# Mutations at the interface between a nanobody and UPF0235 protein AJ81_00340

The target was UPF0235 protein AJ81_00340 from Thermotogaceae, or possibly one domain of it: MARVRIKVNPGARHESIEVMGDGTIKVGVTAPAVEGKANDAVCELLAKRLSLRKSDVKIVAGKTSKLKQMELPLSLEEIYRRLNRPPESRVVK

The starting binder was a nanobody (VHH) of 116 residues: QLQLVESGGGLVQAGGSMRLSCAASGTSDIFAMGWHRQAPGKQRELVAKIIYTKPFYDDSVKGRFTISRDNTKNTVYLQMNSLKVEDTAVYYCAARVSLFDPRTYWGQGTQVTVSS

In silico complex, binder last:
């Protein structure tokens, strides 16, 4: 288990994940900052990006804040390694 | 106690290449390592850093400089190509040991001088 810092941008035009220069993971979601919708969208997006089940992704601090901490069943190095991979491009004939 | 030792600096002609190294000792796991530089009369500025495998570059060095990290040791490298007189500075290695500790550890610096 490793803990990471997340900065959430709710109501964004596009979904996005970006590692900032201080190591904070900036997550843009289209869901609004209403009644946990943005939190749910963040968990779904990170689970998909990190190849985890949504149930494996937990907000452990800052549930009502744009600045959150999350716990993930990966090492910190593996988390940042997976976030650094470009989306897989397939050259299929 | 984390210690950082830079090497590889010196004098080079414009258009040339140089490789800086920074070895860290005193701890086993380092979250981020990187390079800053300070030219005479200027403030120290970020050149490049690497968070595990993800590199970050200042716009002035993109495409010319490459940061890399040896995962078998706590060593970071800066490959500097197409050097310009404006790259002349003291280059400092920097490290952060953990995500939640904002302290930055600094090396002593190594001089890079680019002559025209």
């Amino acid at each position: 288990m490793a803990r990471v810092r997340i900065k959430v941008n709710p109501g964004a035009r596009h979904e996005s994940i970006e590692v900032m220069g201080d190591g904070t993971i900036k997550v843009g979601v289209t869901a609004p900052a209403v009644e946990g919708k943005a939190n749910d969208a963040v968990c779904e997006l990170l689970a998909k990006r990190l190849s985890l089940r949504k149930s494996d992704v937990k907000i452990v601090a800052g549930k009502t804040s744009k600045l959150k901490q999350m716990e993930l069943p990966l090492s910190l190095e593996e988390i940042y390694r997976r976030l650094n991979r470009p989306p897989e491009s397939r050259v299929v004939k | 106690q984390l210690q950082l030792v830079e090497s590889g600096g010196g004098l080079v002609q414009a258009g040339g290449s140089m490789r800086l190294s920074c070895a860290a000792s005193g701890t086993s796991d380092i979250f981020a390592m990187g390079w800053h530089r300070q030219a005479p009369g200027k403030q120290r500025e970020l050149v490049a850093k690497i968070i595990y495998t993800k590199p970050f570059y200042d716009d002035s060095v993109k495409g010319r400089f490459t940061i890399s990290r040896d995962n078998t040791k706590n060593t970071v490298y800066l490959q500097m190509n197409s050097l310009k007189v404006e790259d002349t500075a003291v280059y400092y290695c920097a490290a952060r040991v953990s995500l939640f500790d904002p302290r930055t550890y600094w090396g002593q610096g190594t001089q890079v001088t680019v002559s025209s």

The site spanned helix, strand and loop. The nanobody's CDR2 lay against target helix residues Leu76, Glu77, Tyr80 and Asn84 and reached across to Val19, Met20 and Gly21, where a strand ran into a loop. CDR3 covered target strand residues Arg3, Val4, Arg5 and Gln69, while Phe31 of CDR1 rested on target Gly23, Leu76 and Tyr80. Residues are numbered sequentially along each chain, without an antibody numbering scheme.

All structures and binding effects described here were computed, and none was measured. Each variant was made from, and compared with, the best design so far, called the parent sequence.

## T53N

Binder Thr53, in CDR2, hydrogen-bonded to target Asn84 through both its backbone and its side chain. Replacing it with asparagine was predicted to boost binding. Asn53 lost the backbone bond but kept a side-chain bond and also packed against Asn84, suggesting that its longer amide side chain fitted the target's amide more closely. T53N entered the parent sequence.

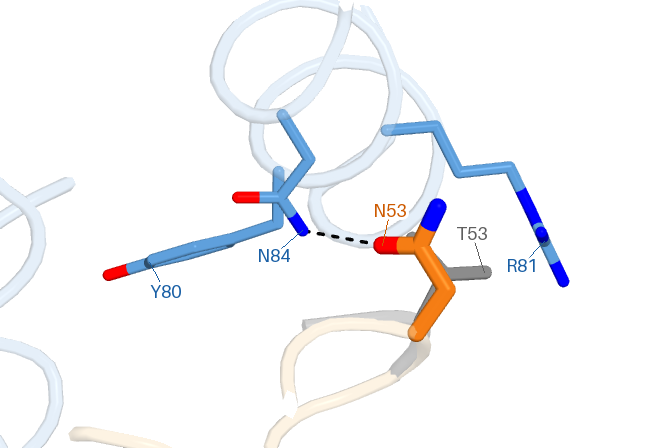
T53N is shown with the old side chain in gray, the new one in orange, and target Tyr80, Arg81 and Asn84 in blue. The close-ups each come from a single predicted structure, whose polar contacts are dashed; the text follows the consensus of the predictions, so the two can differ.

## N53E + K54F

In CDR2, Asn53, the partner of target Asn84, became glutamate, and Lys54, which lay against target Val19 and Asn84, became phenylalanine. The predicted effect was negative. Glu53 formed a salt bridge with target Arg81 and a backbone hydrogen bond to Asn84, but sat near the like charge of Glu77. Phe54 touched target Val19, Leu83 and Asn84. Charge repulsion or the loss of lysine may have outweighed the new contacts.

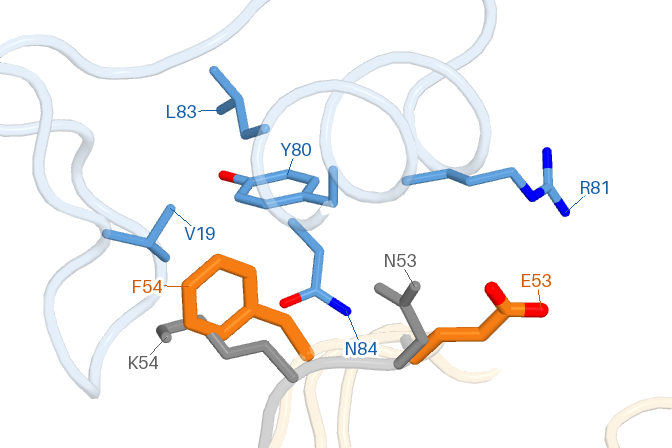
N53E + K54F is shown with target Val19, Arg81, Leu83 and Asn84.

## I51Y

Binder Ile51, a CDR2 residue resting on target Tyr80, was changed to tyrosine. The result was a large predicted loss. The variant could not be placed reliably on the target, so its contacts were unknown. Possibly the space beside Tyr80 suited a compact aliphatic group and could not hold an aromatic ring.

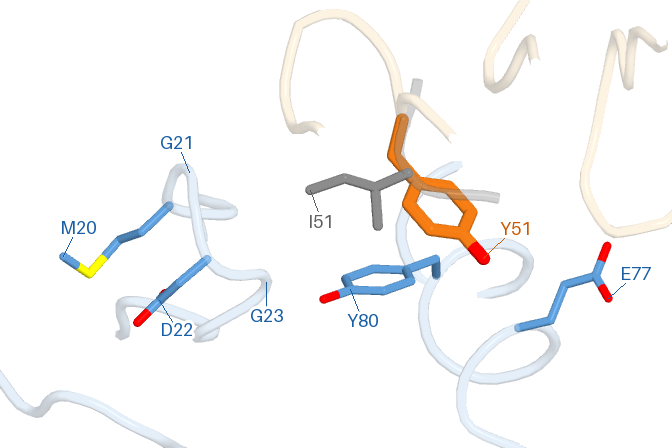
I51Y is shown with target Met20 through Gly23, Glu77 and Tyr80.

## N53E + K54V

Glutamate again replaced binder Asn53, which bonded to target Asn84, while valine replaced Lys54 beside target Val19 and Asn84. Predicted affinity was much lower, and no dependable binding orientation emerged. This variant differed from N53E + K54F only at position 54, which suggested that short, branched valine covered that surface less well than phenylalanine.

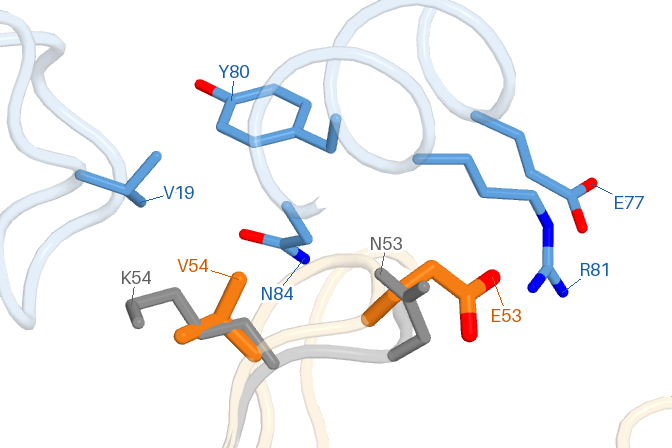
N53E + K54V is overlaid on the parent's pose, with target Val19, Glu77, Arg81 and Asn84.

## K54G + R96I

This variant removed the Lys54 side chain, which touched target Val19 and Asn84, and substituted isoleucine for CDR3 Arg96, whose positive charge lay near target Arg5. The pair was predicted to diminish binding sharply, and the modelled complex was too uncertain to interpret. Any relief of repulsion may have been overwhelmed by lost packing and added flexibility at position 54, although the two effects were not separated.

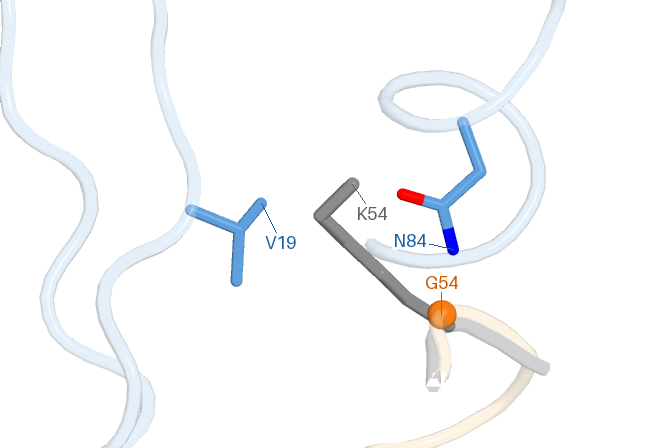
K54G is overlaid on the parent's pose, with target Val19 and Asn84.

## K54R

Binder Lys54 alone was changed to arginine, preserving the positive charge beside target Val19 and Asn84. The predicted effect was strongly negative. With no trustworthy arrangement of the complex, contacts could not explain the result. Charge alone appeared insufficient here, and lysine's slender shape may have fitted where a broad guanidinium group did not.

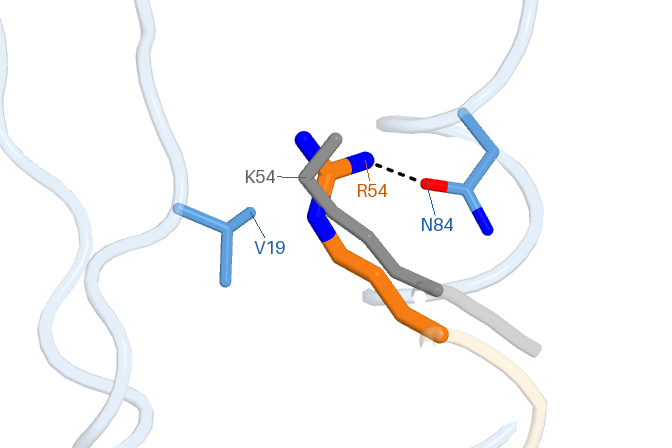
K54R is shown beside target Val19 and Asn84.

## K49R + L99D

CDR2 Lys49, which touched target Gly21 and hydrogen-bonded to its backbone, became arginine. CDR3 Leu99 became aspartate; the leucine had packed against target Val4, Arg5, Gly23 and Leu76, with its own backbone bonded to Arg5. Together the mutations gave a predicted loss.

Both hydrogen bonds survived, Asp99 added a salt bridge to target Arg5, and binder Arg96 gained a bond to the backbone of target Asp22. However, the packing at both mutated positions disappeared. The polar gains probably did not repay the cost of placing a charge against a largely nonpolar patch.

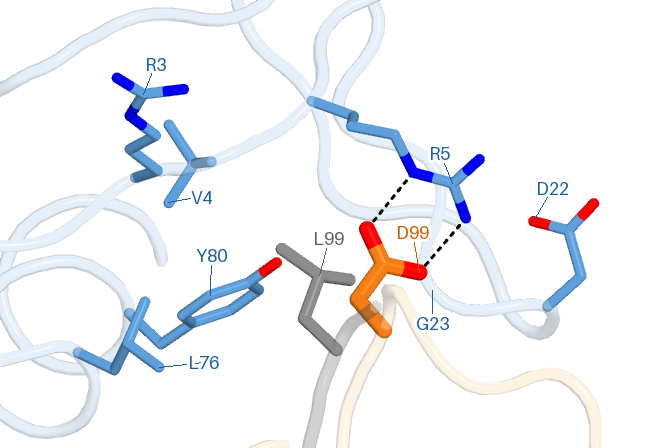
L99D is shown with target Val4, Arg5, Asp22, Gly23 and Leu76.

## K54V + F100R

Valine replaced binder Lys54, next to target Val19 and Asn84, and arginine replaced CDR3 Phe100, whose ring lay across target Arg3, Val4, Arg5 and Gln69. Predicted affinity fell steeply, and the nanobody's position on the target was left unresolved. Arg100 would have brought a positive charge close to target arginines, but K54V had already appeared in a large predicted loss, so either mutation could have been responsible.

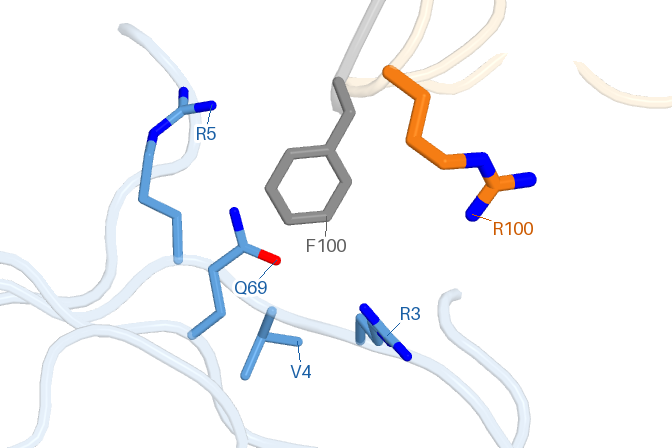
F100R is overlaid on the parent's pose, with target Arg3, Val4, Arg5 and Gln69.

## N53T + K54I

Binder Asn53 was returned to threonine, and Lys54 became isoleucine. Both old residues had touched target Asn84, and the lysine also reached Val19. The combination was predicted to diminish binding. Thr53 only grazed target Arg81, and Ile54 lay against Tyr80 and Asn84. Losing the Asn84 hydrogen bond and the Val19 contact offered a likely explanation.

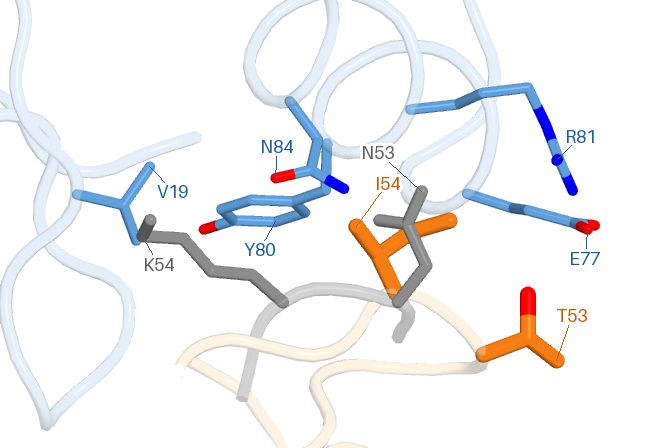
N53T + K54I is shown with target Val19, Tyr80, Arg81 and Asn84.

## L99Q + F100Q

Glutamine replaced both Leu99 and Phe100 in CDR3, which between them covered target Arg3, Val4, Arg5, Gly23, Gln69 and Leu76. A large predicted loss followed. Gln99 touched only Arg5, and Gln100 made no lasting contact. Farther away, binder Phe31 lost contact with target Gly23, Asn53 lost its hydrogen bond to target Asn84, and Arg96 no longer lay near target Arg5. The hydrophobic pair thus seemed to help seat the whole nanobody.

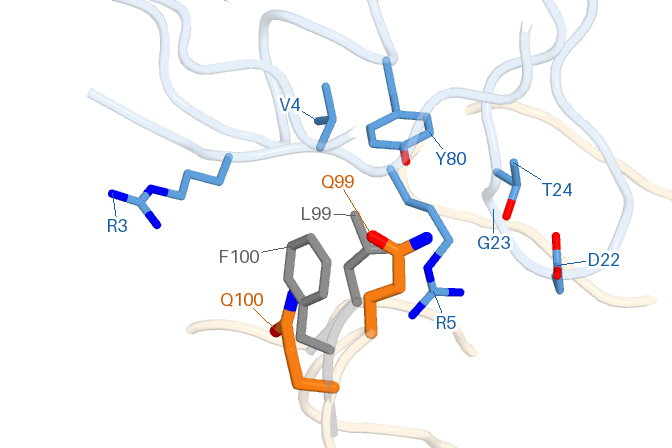
L99Q + F100Q is shown with target Arg3, Val4, Arg5, Gly23 and Tyr80.

## N53E + F100W

Binder Asn53, bonded to target Asn84, became glutamate, while Phe100, lying over target Arg3, Val4, Arg5 and Gln69, became tryptophan. Predicted affinity was higher.

Trp100 kept the phenylalanine's contacts and added a hydrogen bond to the backbone of Arg3, which an indole NH can donate and a phenyl ring cannot. Glu53 formed a salt bridge with target Arg81. Binder Ile51 also gained contact with target Gly21, whereas Lys54 lost contact with target Asn84. Either mutation could have supplied the gain, and the earlier losses with N53E may have reflected the accompanying changes at position 54. Both mutations passed into the parent sequence.

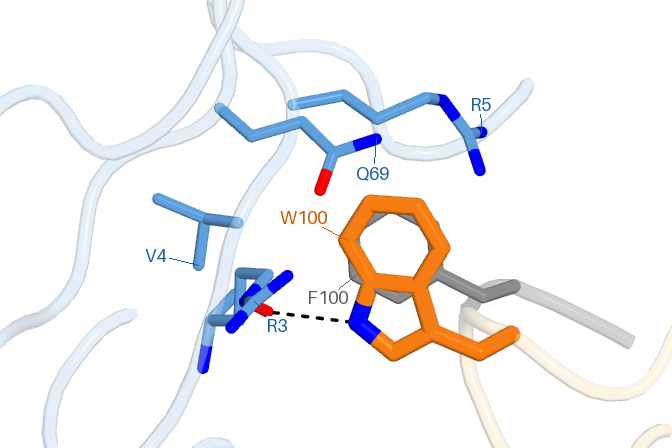
F100W is shown with target Arg3, Val4, Arg5 and Gln69.

## K54E + F56W

In CDR2, Lys54, now touching only target Val19, became glutamate, and Phe56, which covered target Val19, Met20 and Gly21, became tryptophan. The predicted effect was strongly negative, and no credible complex was available to show why. Glu54 would have added a second negative charge beside binder Glu53, and the larger ring may have crowded the target loop.

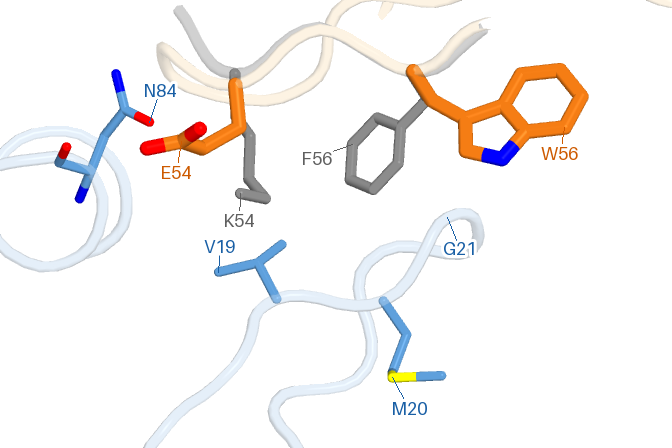
K54E + F56W is overlaid on the parent's pose, with target Val19, Met20, Gly21 and Asn84.

## Y52F + E53T

CDR2 Tyr52, lying along target Leu76, Glu77 and Tyr80, became phenylalanine, and Glu53, paired with target Arg81, became threonine. Predicted affinity was lower. Phe52 touched the same residues as the tyrosine, Thr53 exchanged the salt bridge for a hydrogen bond to target Asn84, and binder Lys54 regained contact with Asn84. Binder Asp29 also no longer lay near the like charge of target Glu77. The lost salt bridge was a plausible cause, though the missing tyrosine hydroxyl could have contributed.

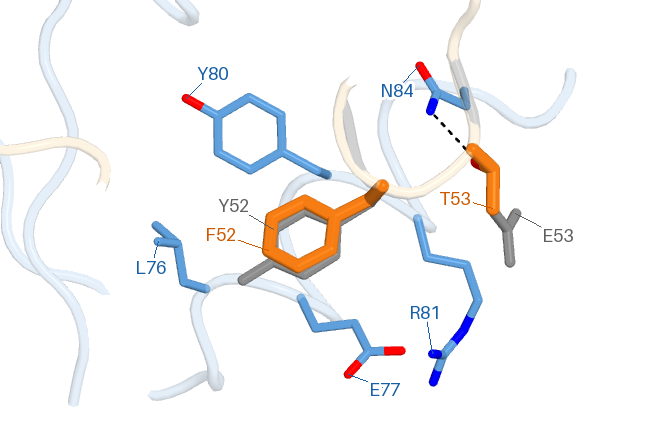
Y52F + E53T is shown with target Leu76, Glu77, Tyr80, Arg81 and Asn84.

## L99T

Binder Leu99, which in this parent sequence touched target Gly23 and Leu76, was changed to threonine. The mutation was predicted to diminish binding. Thr99 hydrogen-bonded to target Arg5 through both backbone and side chain but gave up the leucine's packing. As with aspartate and glutamine, a polar residue seemed a poor substitute for a nonpolar surface able to reach Leu76.

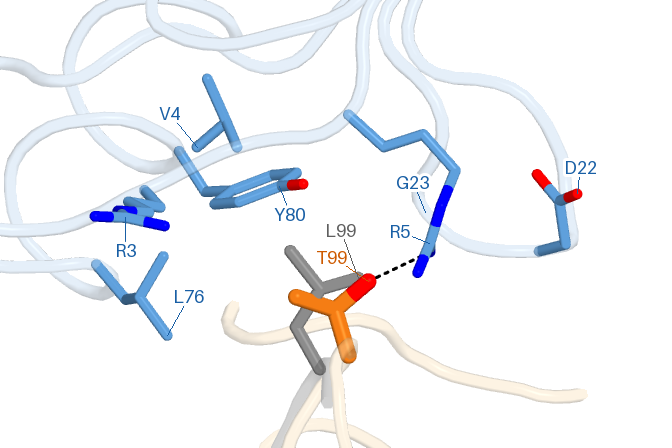
L99T is shown with target Val4, Arg5, Gly23 and Leu76.

## I51W + Y52N

Tryptophan replaced binder Ile51, which touched target Gly21 and Tyr80, and asparagine replaced Tyr52, which lay on target Leu76, Glu77 and Tyr80. The predicted loss was large, and the variant had no well-defined placement on the target. As with I51Y, a ring at position 51 may have been too bulky, while Asn52 would have covered less of the helix.

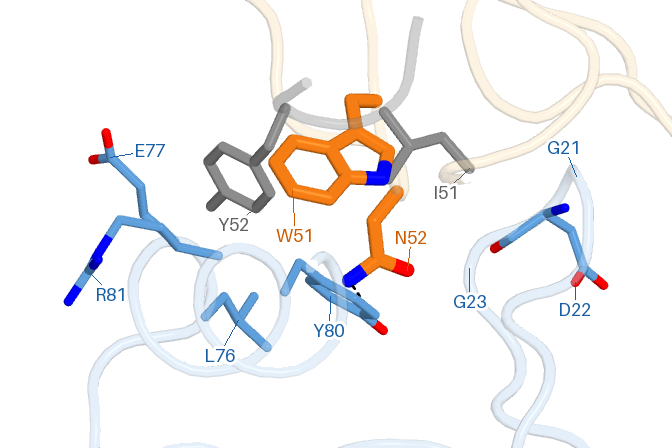
I51W + Y52N is shown with target Gly21, Leu76, Glu77 and Tyr80.

## L99Y + T104L

In CDR3, Leu99, against target Gly23 and Leu76, became tyrosine, and Thr104, which had no persistent target contact, became leucine. This variant gave a predicted gain.

Tyr99 packed against target Val4, Leu76 and Tyr80 and hydrogen-bonded to Tyr80 and the backbone of Arg5. Binder Arg96 gained a bond to the backbone of target Asp22, Asp29 was no longer near target Glu77, and Ile51 lost contact with target Gly21. Unlike the other substitutions at position 99, tyrosine added polar bonds while retaining hydrophobic packing, which probably helped. Leu104 made no regular contact with the target, but an indirect contribution could not be excluded. Both mutations were kept.

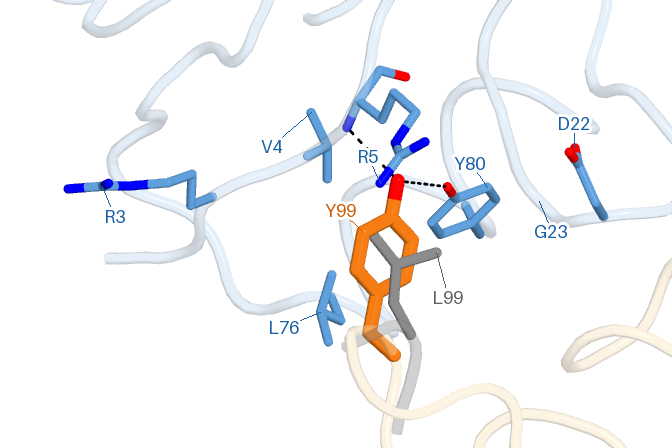
L99Y is shown with target Val4, Arg5, Leu76 and Tyr80.

## T53E + L99Y + F100W + T104L

The best design of the series carried these four changes from the start: QLQLVESGGGLVQAGGSMRLSCAASGTSDIFAMGWHRQAPGKQRELVAKIIYEKPFYDDSVKGRFTISRDNTKNTVYLQMNSLKVEDTAVYYCAARVSYWDPRLYWGQGTQVTVSS

Its predicted affinity was much higher than that of the starting nanobody, although its interface was modelled with only moderate confidence. The salt bridge from binder Glu53 to target Arg81 was not among the final contacts, so its importance remained uncertain.

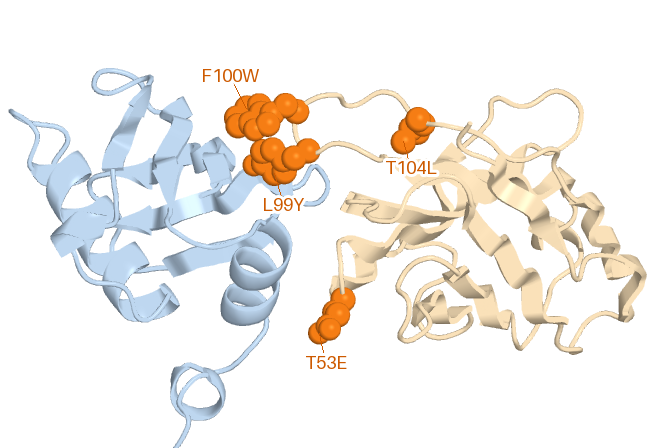
The final complex is shown with the target in pale blue, the binder in pale orange, and the side chains that differ from the start as orange spheres.

## What the predictions favored

In CDR3, the predictions favored aromatic side chains that could both pack and form hydrogen bonds: tyrosine at binder position 99, against target Val4, Leu76 and Tyr80, and tryptophan at 100, across target Arg3, Val4, Arg5 and Gln69.

In CDR2, they favored compact, nonpolar Ile51 on target Tyr80, aromatic Tyr52 along the helix, and Lys54 and Phe56 over target Val19. Position 53 accepted different polar residues, with asparagine preferred to threonine and glutamate successful alongside Trp100. Binder Phe31 supplied further packing, and Lys49 and Arg96 bonded to the backbone of the target loop, although none of these three was tested alone.

The predictions argued against large rings at binder position 51 and against nonaromatic polar or charged residues at 99 and 100, even where these made new hydrogen bonds or salt bridges. Every variant that replaced Lys54 also gave a predicted loss, including the conservative change to arginine. Overall, the favored binder kept its hydrophobic packing and added polar contacts to it.